# Redesigning a minibinder against a VapC ribonuclease

## The starting design

The target is a VapC toxin family PIN domain ribonuclease from Bacteria candidate phyla, and the binder is a 69-residue helical miniprotein. All structures and binding outcomes described here are computed rather than measured.

Target sequence: MRFVLDSYAMISFLQREKGFETVKKAMEKSIQKGQKTLMTTVNWGEVYYIIKREEGARVADAMVEIMDTLPVELLPAGREITRQAAALKSEKKMSYADCFAAAAAIMHKAVLITGDKEFKEVEKEIEIEWI

Starting binder: MSKEEKEEKKEENEEIDKIIEEAIEKLKEVLEEFEKRGLEKSEEAKFLDIILWGLQQILEFRKLENKAQ

This is the structural model for those sequences.
Amino acid sequence: MRFVLDSYAMISFLQREKGFETVKKAMEKSIQKGQKTLMTTVNWGEVYYIIKREEGARVADAMVEIMDTLPVELLPAGREITRQAAALKSEKKMSYADCFAAAAAIMHKAVLITGDKEFKEVEKEIEIEWI
Amino acid sequence: MSKEEKEEKKEENEEIDKIIEEAIEKLKEVLEEFEKRGLEKSEEAKFLDIILWGLQQILEFRKLENKAQ
């Protein structure tokens, strides 16, 4: 089983908050299967700007360096994933960035790890591990 | 990869891990000195703690990756 992280999940890991163990375990499970946990570059960008806004550039730069060393595969915002995200945005009450995480989960048949309740909009379409 | 190439890569990974372990231990000593001086809540100590934690995660995942091969 593959996993997708949204920005909520990654921030929980980086800041050692509620859900930290679940995110860490997902990465460990992926490694044991010879795989990487997934995250879109759009959600990566959310992590950066959220931490930079809240804690400043120095902390944000350090956190993204750590994030870049994790066993996480960054999925580029290519044409196919963007089409899927846009279709979701047209039908769901979700931010566009959340639509990218949901699209990644659909396309890769992966479990989305998140605590962002907006993803209730797609519970019928994807499997969610709530943190 | 040949058997010899796999052994060379394994030795390289073990050497890299040892260097990271040494860096972790030195950083722990630095943070202990901050604590002894009552500076554990300084911006500098907090930043170094982030770096220490990051190195520890990197090492854990590297060891798991190397074991899985």

The binder lays its second helix across a mostly helical face of the target. At one end, its F47 and I50 meet target R58, A62 and V59. In the middle, its W53 rests among target F13, L14, R16 and F20, while its Q57 touches target F13 and hydrogen-bonds to target K24. Farther along, binder I58, F61, L64 and E65 cover a patch that includes target M27, I31, T69, L70 and P71. Salt bridges join binder D49 to target R16 and binder E60 to target K24.

Each step makes replacements in the reference, the best design so far, and is compared with it.

## Step 1: F47→H

Binder F47 lies against target R58 and A62. Against the target, F47→H makes for a worse binder in the prediction, and the reference stands. The variant cannot be placed reliably. Histidine is smaller and more polar, and probably covers the alanine and the arginine's hydrocarbon stem less well.

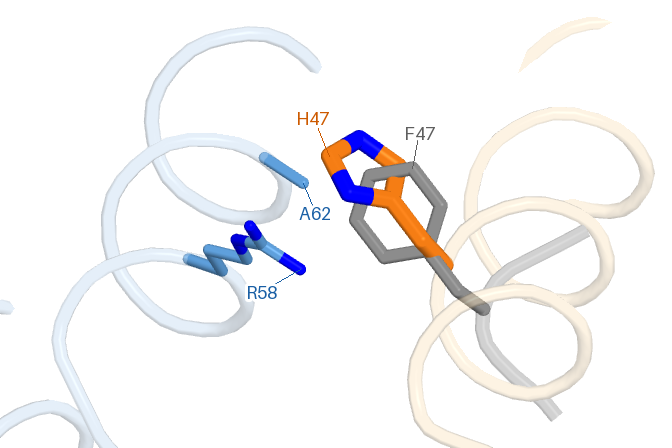
F47→H beside target R58 and A62, with the old side chain gray, the new one orange and target residues blue. Throughout, dashed lines are the polar contacts of just the one model drawn; the text follows the consensus of the predictions, so the two can differ.

## Step 2: W53→F

Binder W53 contacts target F13, L14, R16 and F20. The W53→F variant's predicted affinity increases, and it becomes the reference. Phenylalanine keeps the same partners, although binder Q57 loses its hydrogen bond to target K24. The smaller ring may fit this largely nonpolar hollow more comfortably.

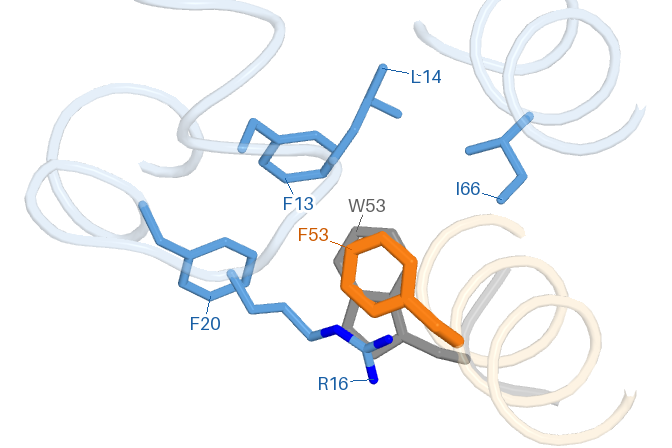
W53→F among target F13, L14, R16, F20 and I66.

## Step 3: F53→I

Binder F53 now occupies the hollow formed by target F13, L14, R16 and F20. With F53→I, computed affinity falls far below that of the reference, so phenylalanine stays. No dependable complex emerges. Hydrophobicity alone seems insufficient: branched isoleucine lacks the broad, flat face that tryptophan and phenylalanine share.

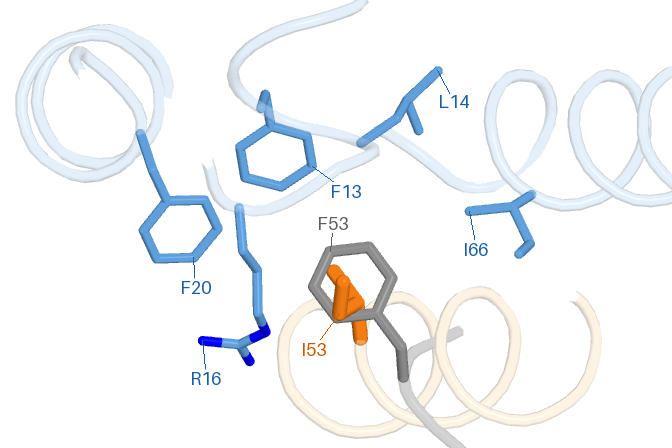
F53→I with target F13, L14, R16, F20 and I66.

## Step 4: I50→V and F61→V

In the reference, binder I50 touches target V59 and M63, and binder F61 spans target M27, I31, L70 and P71. What I50→V and F61→V produce together is much weaker predicted binding, and both are dropped. V50 meets target A62 and M63, while V61 reaches only P71. The lost coverage at 61 is a plausible cause, but the pairing leaves each replacement's share unknown.

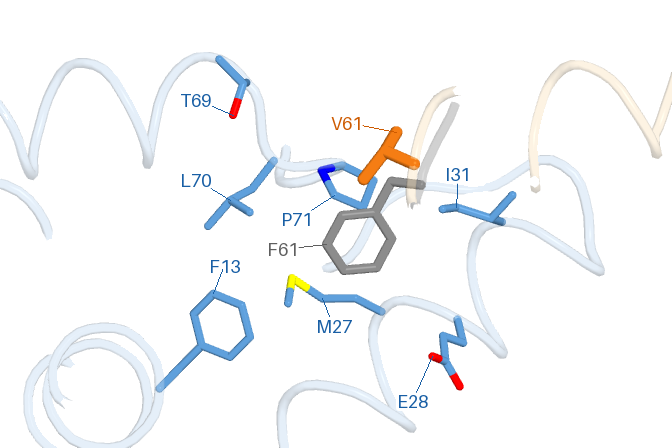
F61→V near target F13, M27, E28, I31, T69, L70 and P71.

## Step 5: L64→S

Binder L64 rests on target E28 and I31. L64→S makes for a worse binder in the model and is set aside. Serine retains only I31, although binder E60 now leans on target K24 and binder F61 on target E28. A small polar group probably shields I31 less effectively than leucine.

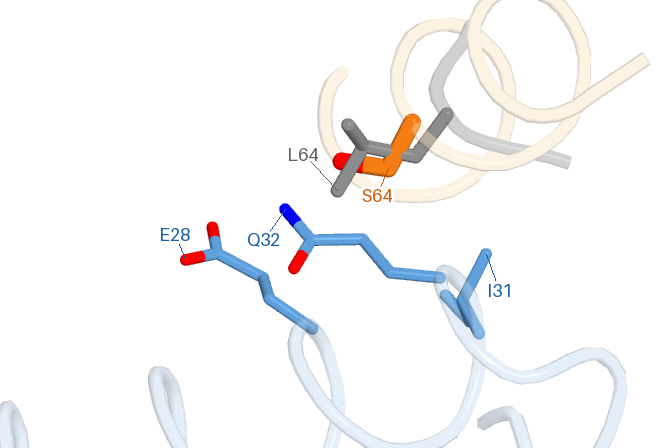
L64→S beside target E28, I31 and Q32.

## Step 6: Q57→M

Binder Q57 touches target F13, having lost its hydrogen bond in step 2. The Q57→M variant's computed affinity rises, and this design, which also carries F53, becomes the reference. Methionine contacts both F13 and target K24. Its flexible, nonpolar chain likely suits the ring and the lysine's stem better than an unpaired amide does.

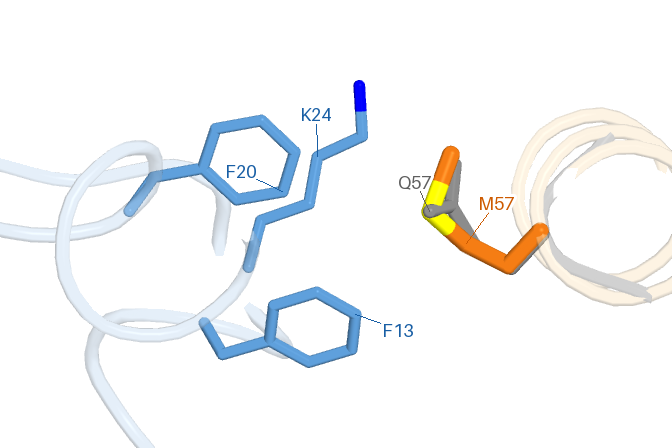
Q57→M with target F13, F20 and K24.

## Step 7: S2→T

Binder S2, in the N-terminal loop, has no lasting contact with the target. With S2→T, predicted affinity roughly matches the reference, which is retained. Threonine also stays clear of the target. Binder F53 gains a contact with target I66, without evident benefit.

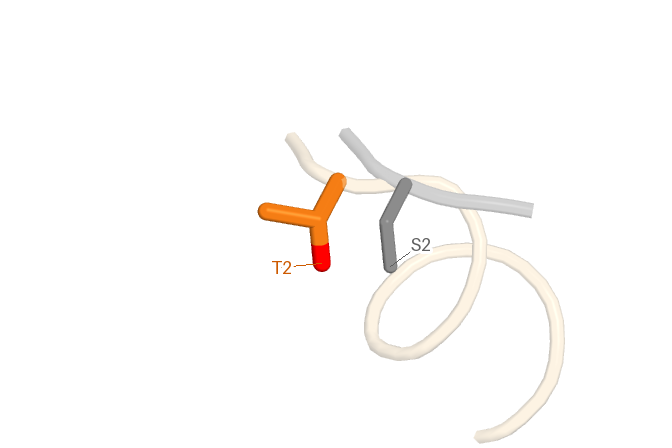
S2→T, with no target residue near enough to draw.

## Step 8: K46→Q

Binder K46 belongs to the second helix but does not steadily touch the target. K46→Q produces much weaker modelled binding and is not kept. The variant's position on the target is uncertain, and direct contacts do not explain the loss. The lysine's charge may help stabilize the binder itself.

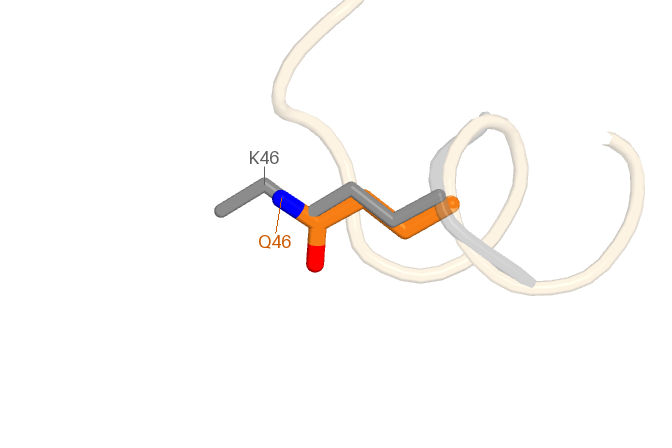
K46→Q laid onto the earlier design's pose, with no target residue close enough to show.

## Step 9: G54→P

Binder G54 only grazes target I66. G54→P is predicted to make a far worse binder, so glycine remains. Proline presses against I66 and binder F61 gains target F13, but binder I50 loses target M63. Proline cannot donate a backbone hydrogen bond and probably distorts the binding helix.

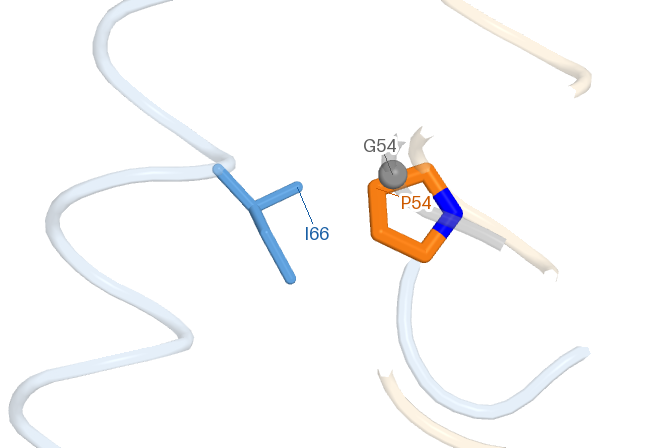
G54→P next to target I66.

## Step 10: E60→D

Binder E60 forms a salt bridge with target K24 while sitting near the like charge of target E28. The E60→D variant's expected affinity is essentially maintained, and the reference is unchanged. Aspartate preserves the bridge, and binder F61 adds contacts with target K24 and E28. Charge seems to matter more here than exact length.

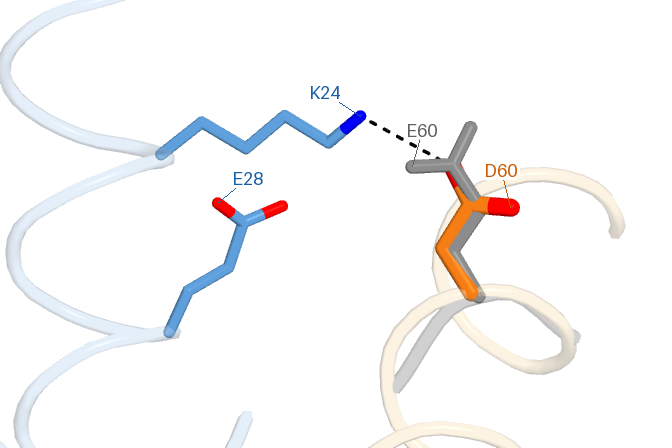
E60→D with target K24 and E28.

## Step 11: L64→P

Binder L64 covers target E28 and I31 near the end of the helix. With L64→P, predicted affinity drops far below the reference, and leucine stays. Proline makes no steady contact; binder M57 loses target K24, and binder E65 loses I31. Binder E60 settles against K24, and binder F61 and N66 against E28. The shifts suggest a disturbed helix as well as a missing hydrophobic side chain.

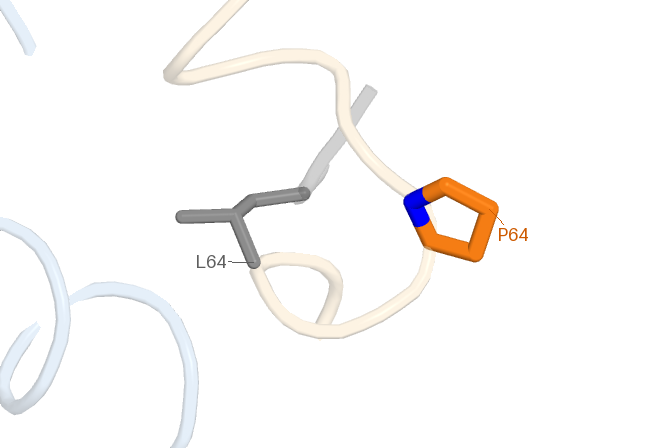
L64→P with the old binder laid onto the new pose and no target residue near enough to draw.

## Step 12: E12→R and K28→E

Binder E12 and K28 lie in the first helix, and neither engages the target. What these charge reversals produce is nearly unaltered predicted binding, and neither is adopted. The new side chains also lack steady contacts, which probably explains why the pair is tolerated.

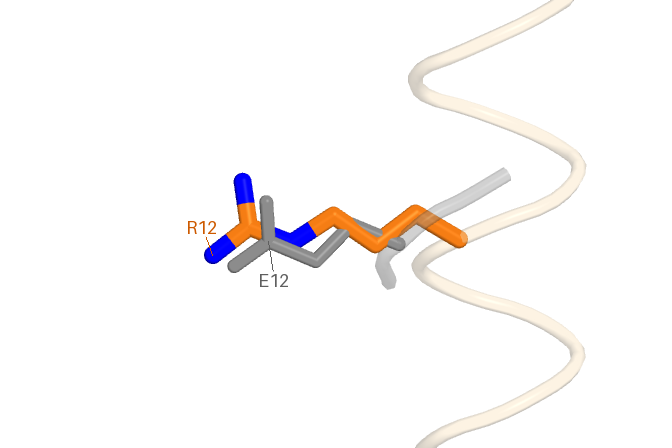
E12→R, with no target residue within drawing range.

## Step 13: E60→W

Binder E60 pairs with target K24, close to target E28. In the model, E60→W makes for a far worse binder and is discarded. Tryptophan touches target K24, M27, E28 and P71 and hydrogen-bonds to E28, while binder F53 gains target I66. However, the salt bridge disappears, and binder M57, H-bond-free like its neighbours, loses target K24, binder I58 loses target T69, and binder F61 loses target M27. The bulky ring appears to gain its contacts at their expense.

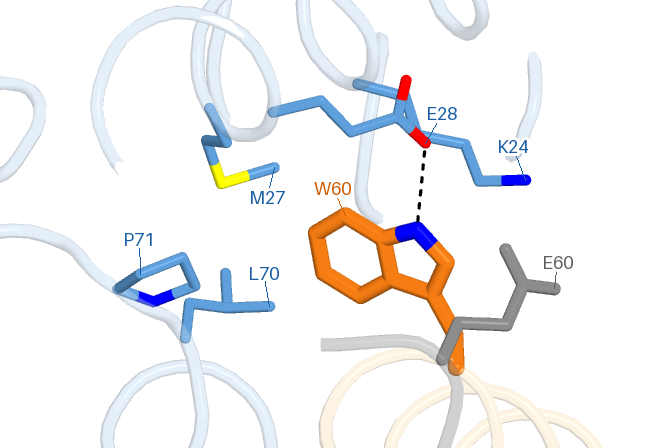
E60→W among target K24, M27, E28, L70 and P71.

## Step 14: L64→N

Binder L64 sits against target E28 and I31. The L64→N variant's predicted affinity decreases sharply, so the reference holds. No trustworthy binding arrangement is found. Asparagine is close to leucine in size but polar and less favorable in helices. Together with serine and proline, it suggests that this position needs a nonpolar helix former.

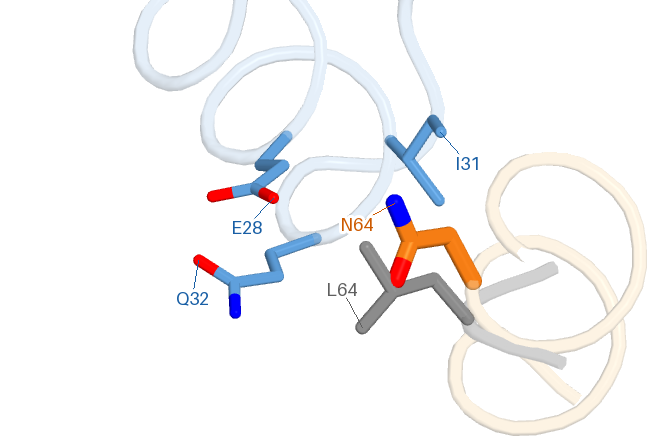
L64→N laid onto the earlier design's pose, beside target E28, I31 and Q32.

## Step 15: F53→Q

Binder F53 nestles among target F13, L14, R16 and F20. With F53→Q, computed affinity is far lower than in the reference, and the ring is retained. Glutamine touches only R16, forming a hydrogen bond, while binder D49 loses its salt bridge to that arginine. Binder F61 picks up target F13. The new hydrogen bond seems a poor exchange for aromatic packing and an ion pair.

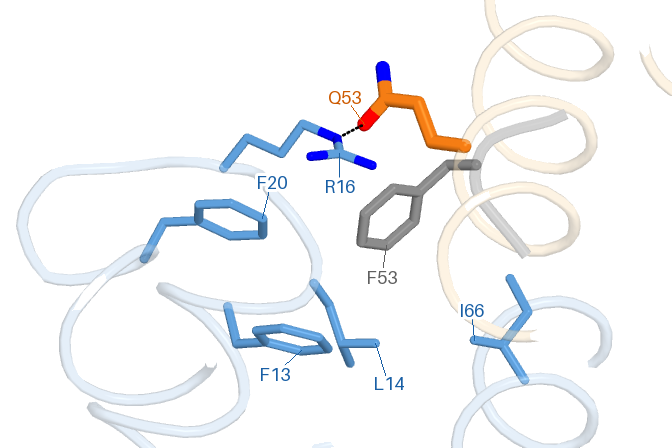
F53→Q with target F13, L14, R16, F20 and I66.

## Step 16: I50→L

Binder I50 contacts target V59 and M63. I50→L produces about the same modelled binding, so isoleucine stays. Leucine keeps M63 and trades V59 for target I66. This nonpolar patch apparently accepts either shape.

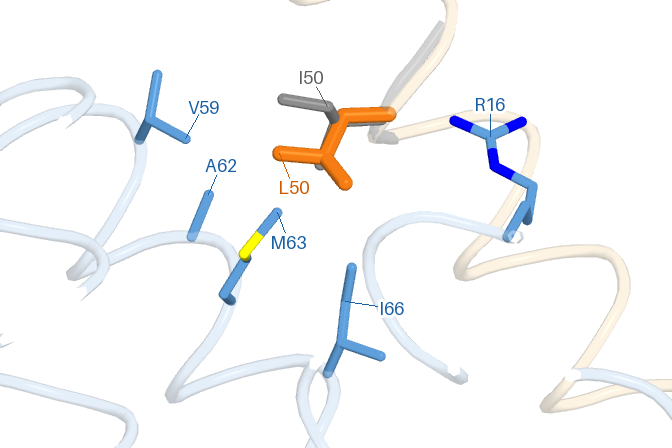
I50→L near target R16, V59, A62, M63 and I66.

## Step 17: E60→A and E65→D

Binder E60 bridges to target K24, and binder E65 lies against target I31. Together, E60→A and E65→D make for a far worse predicted binder, and neither is kept. The model cannot settle on a placement. Removing the charge at 60 is a likely contributor, consistent with steps 10 and 13, but shortening residue 65 could also matter.

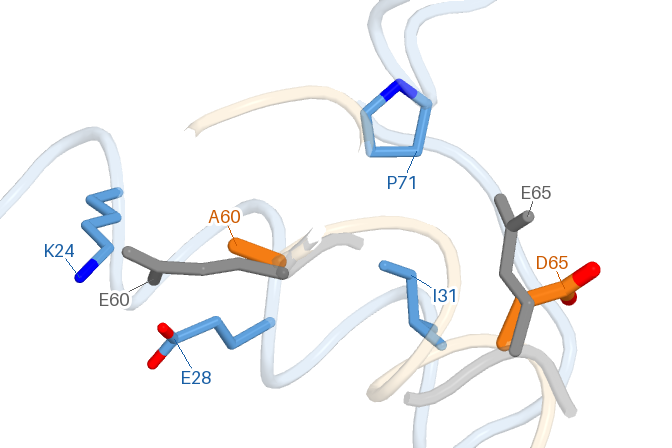
E60→A and E65→D laid onto the earlier design's pose, with target K24, E28, I31 and P71.

## Step 18: L55→N and I58→H

Binder L55 has no steady target contact, while binder I58 meets target T69. The variant with L55→N and I58→H has increased predicted affinity and becomes the reference. N55 stays off the target, and H58 still meets T69. Polar side chains may suit these positions, but the unchanged contacts do not explain the gain, and neither replacement can be credited alone.

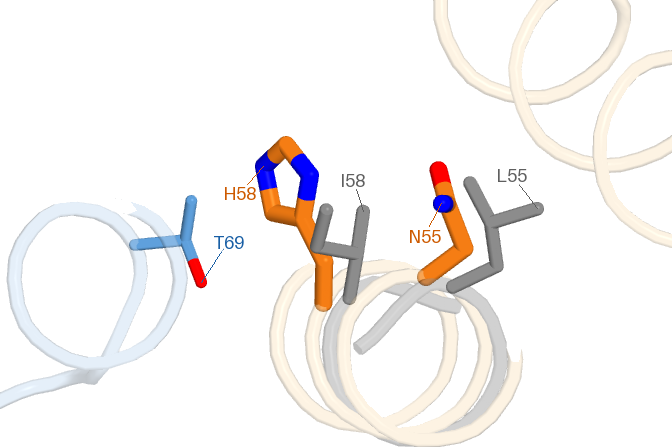
I58→H and L55→N, with target T69.

## Step 19: E29→K and A68→V

Binder E29, in the first helix, does not engage the target, and binder A68 just brushes target I31. With E29→K and A68→V, expected affinity about matches the reference, which stands. K29 makes no steady contact, V68 skims target I31 and Q32, and binder L64 gains Q32. These peripheral contacts seem too light to matter.

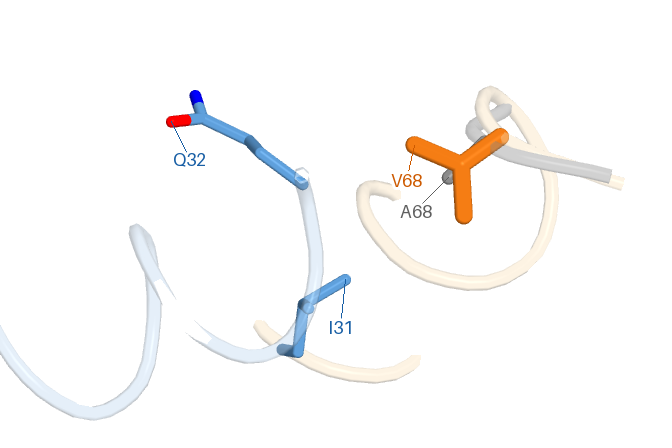
A68→V beside target I31 and Q32.

## The final design

The best design carries W53→F, L55→N, Q57→M and I58→H. It is predicted to bind far better than the starting design, and its interface is modelled with confidence.

Final binder: MSKEEKEEKKEENEEIDKIIEEAIEKLKEVLEEFEKRGLEKSEEAKFLDIILFGNQMHLEFRKLENKAQ

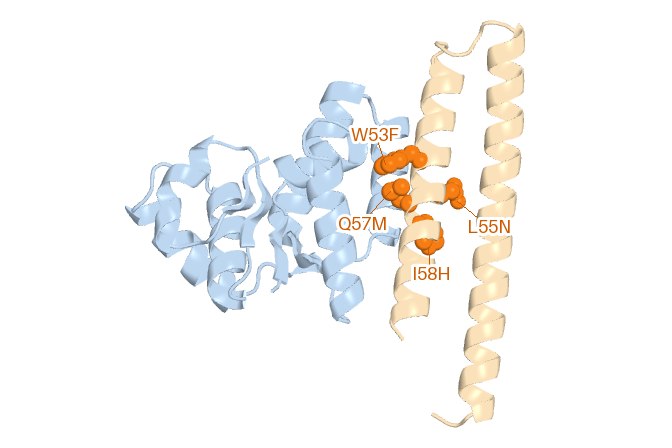
The whole final complex, with the target pale blue, the binder pale orange and side chains that differ from the start as orange spheres.

## What this target wants from a binder

The predictions favor an unbroken helix with an aromatic ring at binder position 53, facing target F13, L14, R16 and F20. Phenylalanine does best among the residues tried, with methionine at 57 covering target F13 and K24. They also favor phenylalanine at 47, isoleucine or leucine at 50, and leucine at 64 against target I31. Binder F61 spans target M27, I31, L70 and P71 and appears worth keeping, though it was changed only in a pair.

Acidic binder residues complement the target's positive charges: glutamate or aspartate at 60 meets target K24, and the final model also pairs binder D49 with target R16 and binder E44 with target R58. Binder N55 and H58 are favored together, and binder K46 is favored over glutamine for reasons that remain unclear.

The predictions argue against proline in the binding helix, polar residues at 47, 53 or 64, isoleucine at 53, and bulk in place of charge at 60. Additional contacts appear to be of little use when they displace the packing and salt bridges already present.